Mutations in a nanobody against an alphaproteobacterial transmembrane protein

The target was a transmembrane protein from Alphaproteobacteria, possibly a single domain of it, with this sequence: MAAASSGQTTAQAVHAFWFEEATPEQWFVRDRAFDRAISERFGAAHQAACEARLDDWQATARGALALILLLDQFSRNIYRDDARAFAQDVLALEAAKQALARSFDQHRPDREKAFFYMPFMHSENLTVQEQSVALFKANQPASDNLRYAIEHHEIIAQFGRFPHRNQVLGRPSTPEEIAFLDAGGFNP

The starting nanobody, numbered sequentially along the chain rather than by an antibody scheme, was: EVQLLESGGGLVQPGGSLRLSCAASGRLSRFGTLAWFRQAPGKERELVSEIPGGGSIKYADSVKGRFTISRDNSKNTLYLQMNSLKPEDTAVYYCNAARNYGDESYDYWGQGTLVTVSS

Backbone model:
């Protein structure tokens, strides 16, 4: 394969950005400069991932994780308040399932393991949410990530969907979902 | 539903000052990022200043040294102190609060308050 052309993103660049340049707070708290950096530096790679043009990244654990990050996490950074934030969740989940089938998560640091499992936690399917909880319980039982996975599962068990996505997805909220959101959602 | 309500806009002469307030209906401490945006006639909405959940307060270059963002969690209020106002600061100013639901963020916006700086 020829050397990467000017502007072509590598799996290593995605991995280094997320785990070495970013802070854990930037992963979970809105930071507009962080989002802009992702869109500017990785927008082309994100598009390639969405078009299934980066499947060869799945040959290694680091590459598979970088692909999952593009589809699952970077979609959310690039598309705030936009249904496209969630448009790649099915592809991200499939990439995660393939990575786990090859045990790509098993010898990675805990912070990397979490992102192999996040696509399961983002699903509005109750069975997938049960898989999410099982993965975090088996692999990170003492972490805050297990608590978050349980909270996501409980929301899907209660509503069948994530109410905070309703407005962006054009889904009318039920009175119970409105009450949930008004009480603060995840952390009333 | 979280509601944000701005106040304190008005007409001011160049070099003057205004203090904008944004009252939140929910606990302001629950938001990850608080911000002021503005939109001048014929222009896109732009970030003026933000208090991120972590890291340093940020200001647009055009307002550094003149504007100060602050918050009072006990009053559920976000403020923007605007000093040394210029005609270029004329805009509708919007309060913004980003709520985090796990790694998903959702923005809430106020209705806006008009600031006019006229010589």
């Amino acid at each position: 394969m020829a050397a990467a052309s000017s502007g072509q993103t590598t799996a290593q660049a995605v991995h280094a950005f997320w785990f070495e340049e970013a802070t854990p707070e930037q992963w979970f708290v809105r930071d507009r400069a962080f989002d802009r950096a992702i869109s500017e530096r990785f927008g082309a790679a994100h598009q390639a991932a969405c078009e299934a043009r980066l499947d060869d990244w799945q040959a290694t654990a680091r590459g598979a994780l970088a692909l999952i990050l593009l589809l699952d996490q970077f979609s959310r950074n690039i598309y705030r308040d936009d249904a496209r934030a969630f448009a790649q969740d099915v592809l991200a989940l499939e990439a995660a399932k393939q990575a786990l089938a090859r045990s790509f998560d098993q010898h990675r640091p805990d912070r990397e393991k979490a992102f192999f499992y996040m696509p399961f936690m983002h699903s509005e399917n109750l069975t997938v949410q049960e898989q999410s909880v099982a993965l975090f319980k088996a692999n990170q039982p003492a972490s805050d990530n297990l608590r978050y996975a349980i909270e996501h599962h409980e929301i899907i068990a209660q509503f069948g969907r994530f109410p905070h996505r309703n407005q962006v997805l054009g889904r009318p909220s039920t009175p119970e979902e409105i009450a949930f959101l008004d009480a603060g959602g995840f952390n009333p | 539903e979280v509601q944000l309500l701005e106040s304190g806009g008005g007409l001011v002469q160049p070099g003057g000052s205004l203090r904008l307030s944004c009252a939140a209906s929910g606990r302001l401490s629950r938001f990850g990022t608080l911000a002021w945006f503005r939109q001048a006639p014929g222009k896109e909405r732009e970030l003026v200043s933000e208090i991120p959940g972590g890291g340093s307060i940020k200001y647009a270059d055009s307002v550094k040294g003149r504007f100060t963002i602050s918050r009072d969690n006990s009053k559920n209020t976000l403020y923007l102190q605007m000093n040394s106002l210029k005609p270029e600061d004329t805009a509708v100013y919007y309060c913004n609060a980003a709520r985090n639901y796990g790694d998903e963020s959702y923005d809430y916006w106020g209705q806006g308050t008009l600031v006019t700086v006229s010589s």

All structures and binding outcomes described here came from computational prediction, and none was measured in an experiment.

The first design carried G102Y in CDR3 and was a far better predicted binder than the starting nanobody. The glycine had only grazed target F28, H152 and F186. The tyrosine packed against target F28, M118, M121, Y148 and H152 and formed a hydrogen bond with target N145, while binder Y106 picked up a contact with target F86. Methionines and aromatic rings make good surroundings for another ring, and tyrosine adds a polar tip, so the gain probably came from filling a largely hydrophobic pocket that glycine had left empty. This became the best design so far.

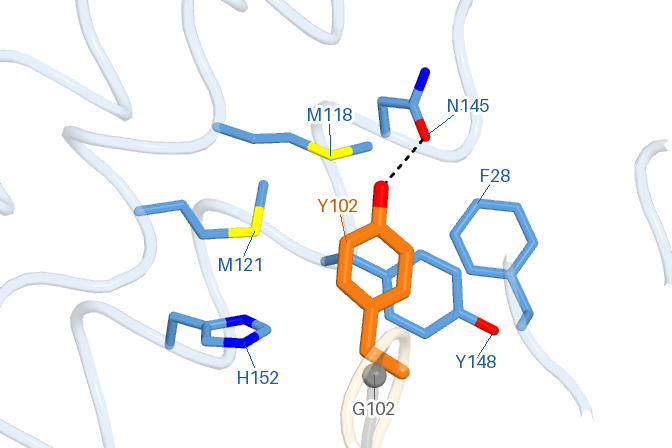
G102Y is shown with target F28, M118, M121, N145, Y148 and H152, with the old side chain in gray, the new one in orange and target residues in blue. Dashes in these pictures mark polar contacts in a single prediction; a bond that most other predictions lack is treated as absent in the text.

E50Y, in CDR2, was expected to reduce affinity sharply compared with the G102Y design. The glutamate had formed a salt bridge with target R32, although it also lay near the like charge of target D31. The mutant could not be placed on the target with confidence, so its contacts were unknown. Losing the salt bridge, or having to fit a bulky ring into this charged spot, may have outweighed any relief from repulsion. E50 was retained.

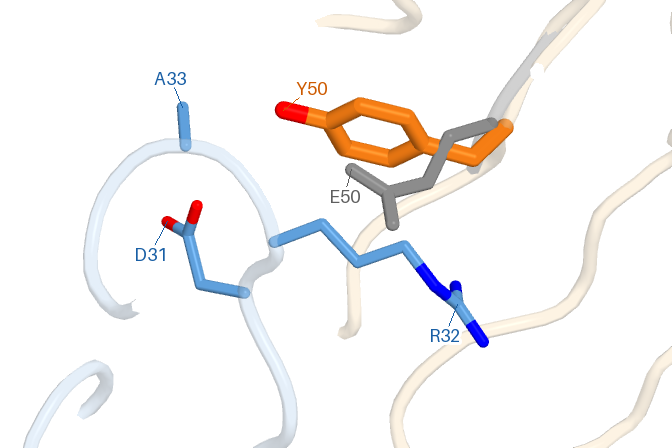
E50Y is overlaid on the earlier design's pose, beside target D31, R32 and A33.

Two CDR3 mutations, Y102E/D107N, together gave a much poorer predicted binder with no dependable binding mode. Y102E put a charged side chain where the ring had filled the hydrophobic pocket. D107N removed the charge from a residue that had formed salt bridges with target R30 and R32 while resting against target D81. Either change could plausibly have done harm, and their effects could not be separated. Neither was carried forward.

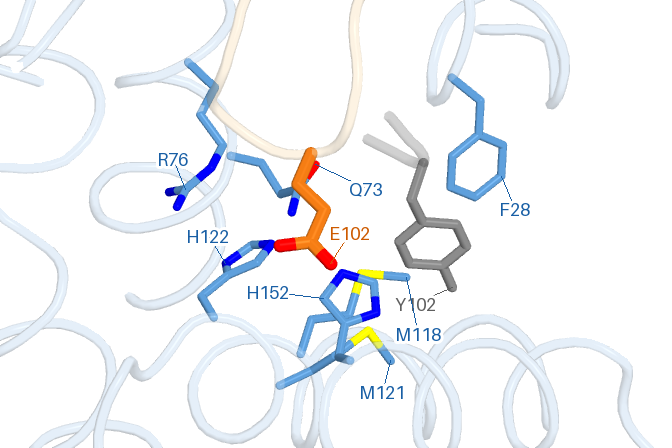
Y102E is overlaid on the earlier design's pose, with target F28, Q73, R76, M118, M121, H122 and H152.

D103E/E104I, at the next positions along CDR3, was also expected to reduce affinity greatly. Binder D103 had packed on target F28 and H122 and hydrogen-bonded to Q73 and H122, despite the nearby negative charge of target D72. Binder E104 had formed salt bridges with target R76 and R165, hydrogen-bonded to H164 and packed on R76 and F86. The model did not settle on a convincing complex for the double mutant. Lengthening one acid and making the other hydrophobic probably disrupted this polar network, though neither mutation could be blamed individually. Both were dropped.

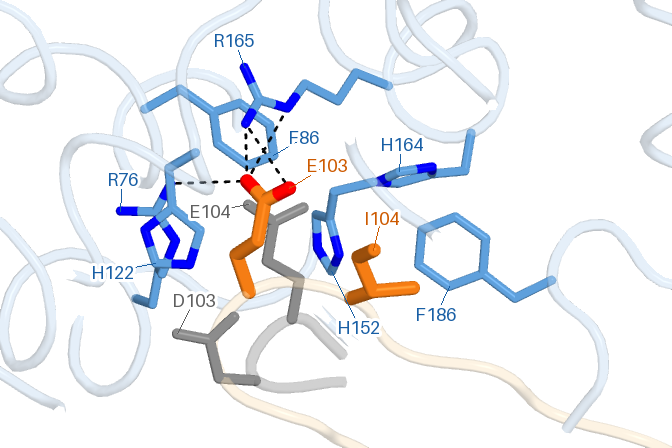
D103E/E104I is shown with target R76, F86, H122, H152, H164, R165 and F186.

E104D, which shortened that side chain by one carbon, made a far poorer predicted binder than the best design so far. The aspartate kept the salt bridges with target R76 and R165 and the hydrogen bond with H164, but it packed on H164 instead of R76 and F86. Binder S105 and Y106 lost their packing on target R30 and F86, respectively, while binder L47 and E50 gained contacts with target R32. The shorter acid may have reached its partners only by shifting the loop, although these changes did not fully explain so large a loss. Glutamate stayed.

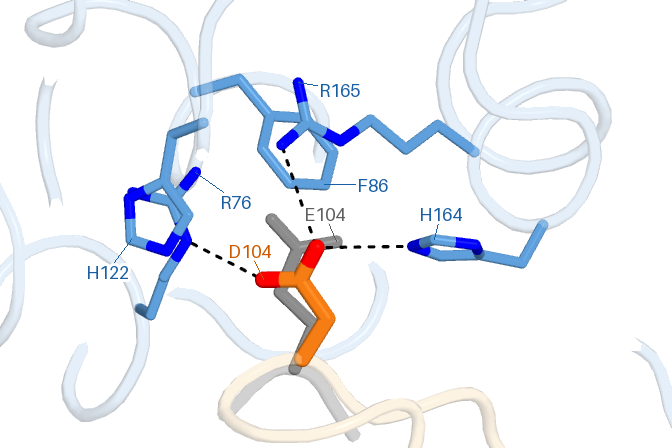
E104D is shown among target R76, F86, H122, H164 and R165.

Removing the same side chain altogether, with E104G, was expected to reduce affinity severely, and the position of the nanobody on the target became uncertain. Glycine could offer no charge to target R76 and R165 and no side-chain hydrogen bond to H164, and it may also have loosened the loop. The result supported a role for E104 as an anchor, and the mutation was discarded.

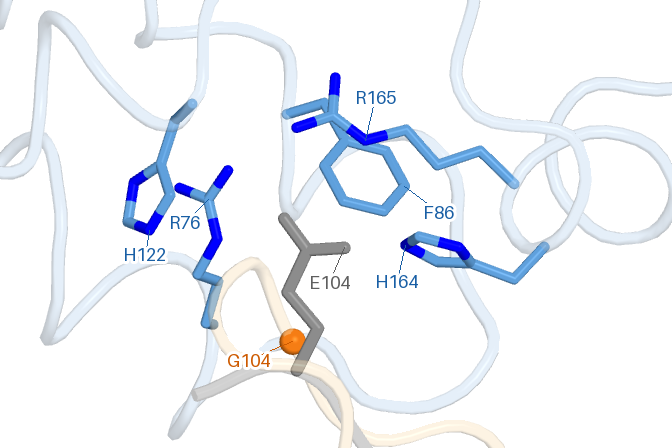
E104G is shown with target R76, F86, H122, H164 and R165.

The next design combined R99N/D107Q in CDR3 and was a considerably poorer predicted binder. Binder R99 had lain against target G184 and hydrogen-bonded to its backbone, and binder D107 had paired with target R30 and R32. No trustworthy pose emerged once both were neutral amides. This design shared the loss of the charge at binder position 107 with Y102E/D107N, which suggested that the acid mattered, but each had a second mutation that could account for the result. The G102Y design remained the best so far.

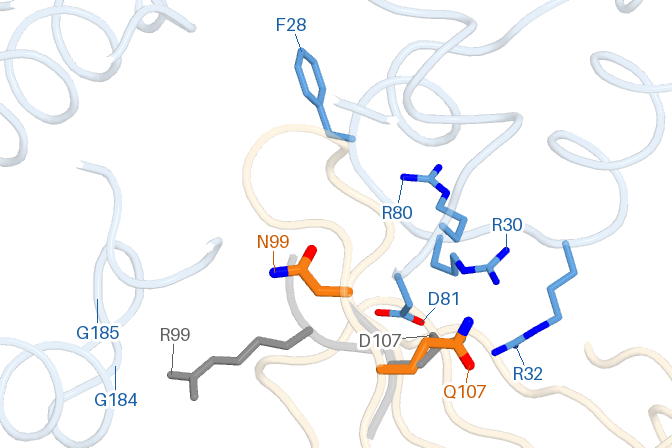
R99N/D107Q is overlaid on the earlier design's pose, with target F28, R30, R32, R80, D81, G184 and G185.

K58N, in CDR2, was expected to enhance affinity. The lysine's salt bridge with target D31 gave way to a hydrogen bond from asparagine to the same residue. Around target R32, binder L47 gained packing, F37 lost it and E50 lost its salt bridge. At target D182, a backbone hydrogen bond from binder E1 was replaced by packing from E1 and a backbone hydrogen bond from binder V2. A short, neutral hydrogen-bond donor may have suited this patch of mixed charges better than a long, flexible cation, but the contacts alone gave no clear reason. K58N/G102Y became the best design so far.

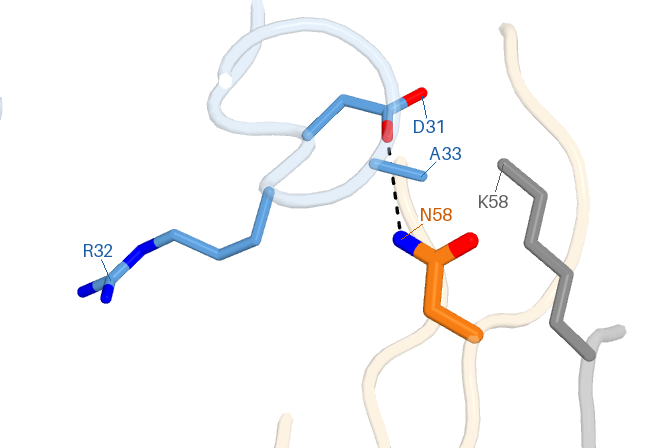
K58N is shown next to target D31, R32 and A33.

The reversion Y102G produced a much poorer predicted binder than K58N/G102Y. The packing in the pocket and the hydrogen bond with target N145 disappeared, leaving glycine in only faint contact with target F28 and F186. Binder D103 also lost packing on target M118, while E104 gained some on target F86. The tyrosine had now proved valuable with either residue at binder position 58, and it was kept.

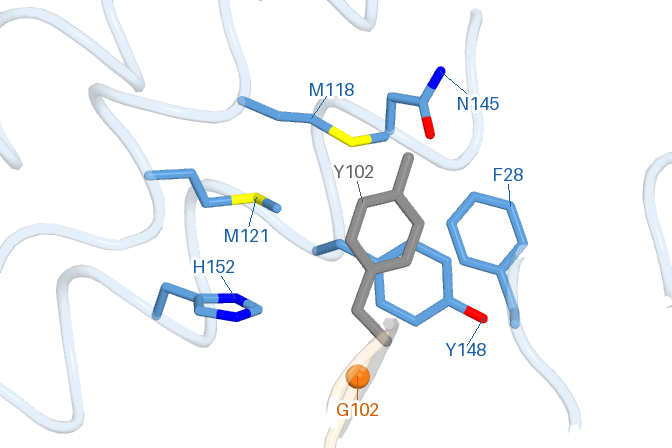
Y102G is shown with target F28, M118, M121, N145, Y148 and H152.

R30S/G55L, which changed CDR1 and CDR2 together, yielded a better predicted binder. Binder R30 had hydrogen-bonded to the backbone of target P188, whereas the serine made no lasting contact. Binder G55 had only brushed target D31, and the leucine packed on target E25, Q26 and D31. Elsewhere, binder R99 traded its hydrogen bond with target G184 for packing, V2 lost its hydrogen bond with target D182, and E50 lost packing on target D31. Leucine can rest against the carbon portions of polar side chains, so the added surface was a plausible source of the gain, but neither mutation was tested alone. Both were carried forward, making R30S/G55L/K58N/G102Y the best design so far.

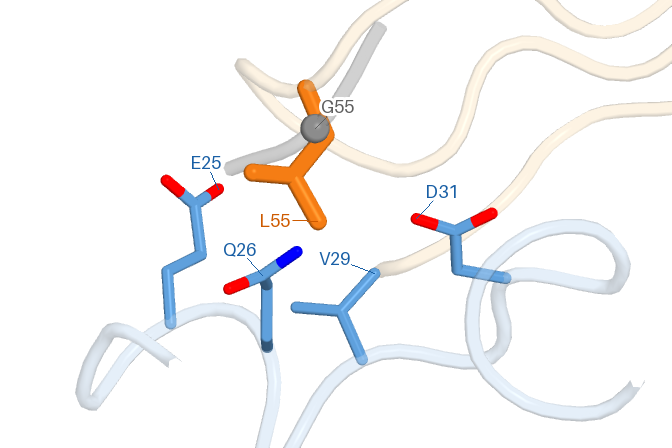
G55L is shown against target E25, Q26, V29 and D31.

With N100L in CDR3, the nanobody was a poorer predicted binder. The asparagine had made only slight contact with target F28 and V29. The leucine packed on V29, and binder E104 gained packing on target F86, but a hydrogen bond between the backbone of binder G54 and target E25 was lost. A small hydrophobic contact was evidently not enough, perhaps because the asparagine had helped to shape the loop. The mutation was not kept.

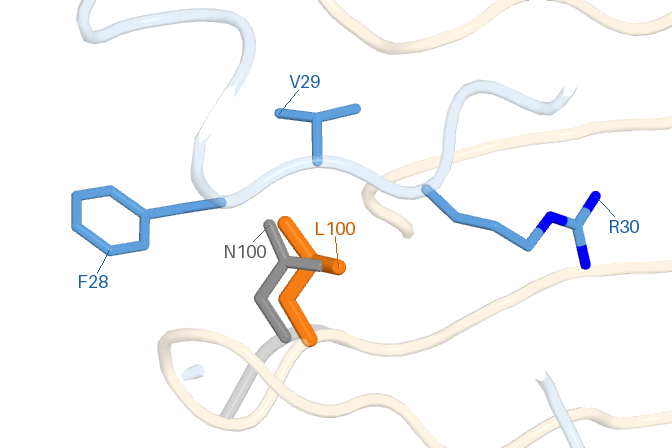
N100L is shown near target F28, V29 and R30.

Y108R, at the end of CDR3, was expected to reduce affinity by a wide margin. The tyrosine had hydrogen-bonded to the backbone of target L181, and the arginine instead formed a salt bridge with target D182. Binder F37 and D107 gained contacts with target R32, but binder G54 and L55 both lost theirs with target E25. The new salt bridge may have been a poor substitute for a rigid ring that steadied the base of the loop and the nanobody's orientation. Y108 stayed in place.

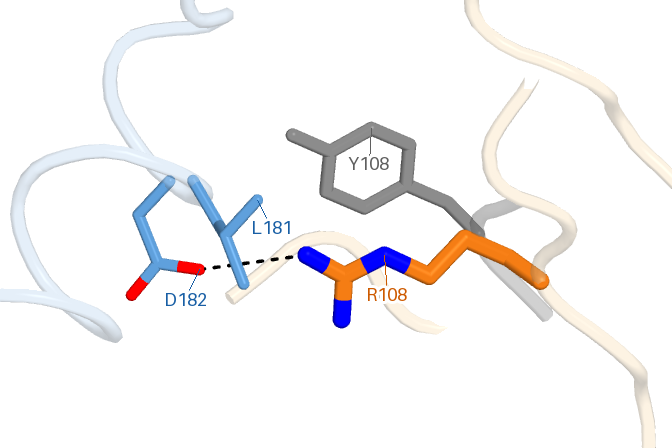
Y108R is shown beside target L181 and D182.

N58D, in CDR2, gave a poorer predicted binder than the best design so far. The asparagine's hydrogen bond with target D31 was lost, and the aspartate packed on target A33 and formed a salt bridge with target R36. Binder E50, A98 and N100 gained contacts with target D31, R30 and F28, respectively, while binder G54 lost its hydrogen bond with target E25. Aspartate cannot normally donate a hydrogen bond to D31 and would tend to be repelled by it. Asparagine was retained, having outperformed both a positive and a negative residue even though each of those formed a salt bridge.

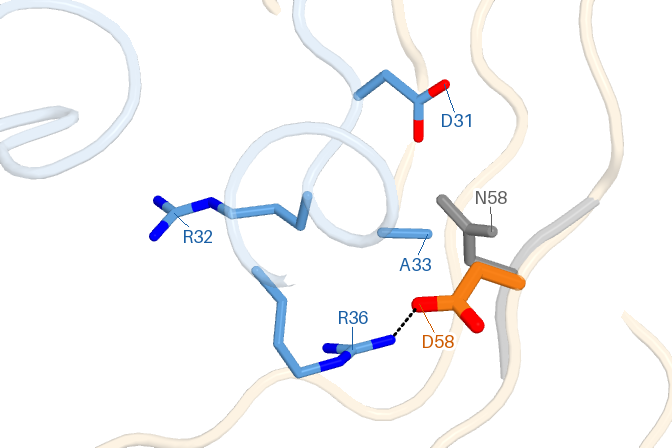
N58D is shown with target D31, R32, A33 and R36.

E104Y, in CDR3, was expected to reduce affinity substantially. The tyrosine packed on target R76, A85, F86 and V168 and hydrogen-bonded to the backbone of target Y79 and D81. It gave up the salt bridges with target R76 and R165 and the hydrogen bond with H164. Binder Y101 shifted from target G185 toward L181, binder V2 replaced E1 against target D182, and the bond between binder G54 and target E25 was lost. Taken with the aspartate and glycine results, this suggested that the site needed both the charge and the reach of glutamate, and that broader packing could not replace them. The mutation was set aside.

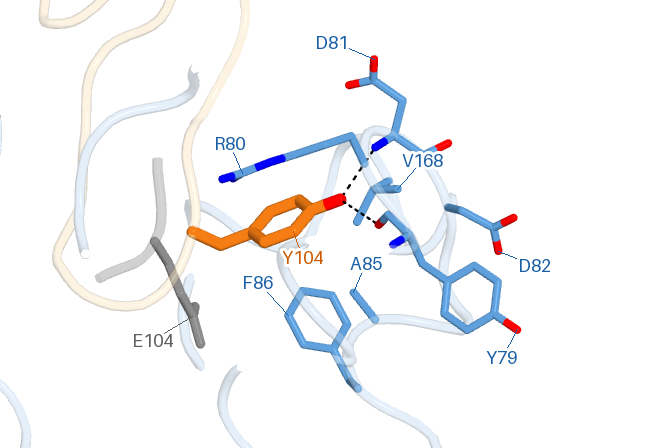
E104Y is shown with target Y79, R80, D81, D82, A85, F86 and V168.

G32R, in the binder's CDR1, resulted in a poorer predicted binder. The glycine had scarcely reached target V29, and the arginine packed on it without finding a charged partner. Binder E50, N100 and Y101 gained contacts with target D31, F28 and G184, respectively, while binder E1 lost its packing on target D182 and G54 lost its hydrogen bond with target E25. The contacts did not clearly explain the decline, though a large charged residue may have fitted poorly where glycine had left the backbone flexible. Glycine was kept.

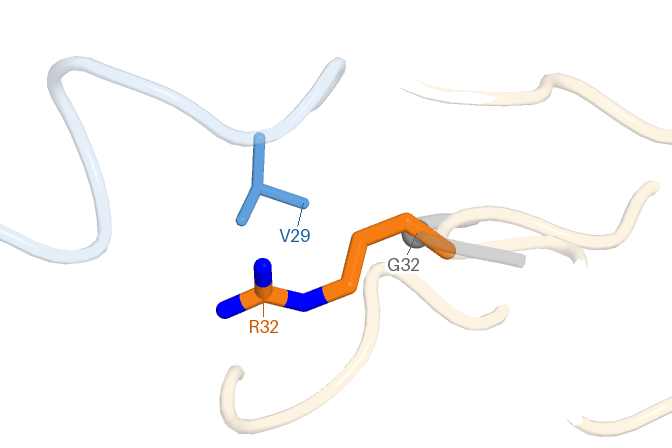
G32R is shown beside target V29.

The best design overall was R30S/G55L/K58N/G102Y, a far better predicted binder than the starting nanobody, with a confidently modelled interface. Its sequence was: EVQLLESGGGLVQPGGSLRLSCAASGRLSSFGTLAWFRQAPGKERELVSEIPGGLSINYADSVKGRFTISRDNSKNTLYLQMNSLKPEDTAVYYCNAARNYYDESYDYWGQGTLVTVSS

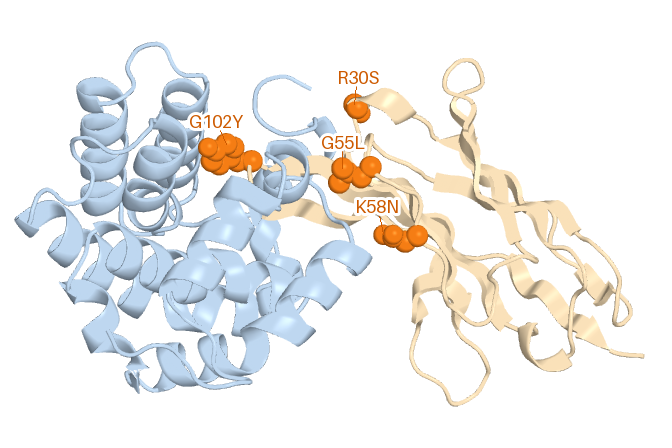
The whole final complex is shown with the target in pale blue, the binder in pale orange and the side chains that differ from the start as orange spheres.

The predictions favored a binder anchored through CDR3. The strongest evidence was for tyrosine at binder position 102, filling the pocket of target F28, M118, M121, Y148 and H152 and bonding to N145, and for glutamate at position 104, engaging target R76, H164 and R165. Tyrosine at binder position 108, bonded to the backbone of target L181, was strongly preferred to arginine. The acids at binder position 103, facing target Q73 and H122, and position 107, facing target R30, also appeared worth preserving, although neither was mutated alone. In CDR2, the predictions favored glutamate over tyrosine at position 50, near target R30 and R32, and a neutral asparagine at position 58, bonded to target D31. Leucine at binder position 55, against target E25, Q26 and D31, was favored in combination with serine at binder position 30.

The predictions disfavored emptying the pocket at binder position 102, shortening or neutralizing E104, and placing larger side chains at binder positions 32 and 100 to reach target V29. A new salt bridge or extra packing was not in itself a sign of higher predicted affinity. Several poorer designs gained such contacts while losing the hydrogen bond between binder G54 and target E25, so the predictions favored additions that left the rest of the interface well seated.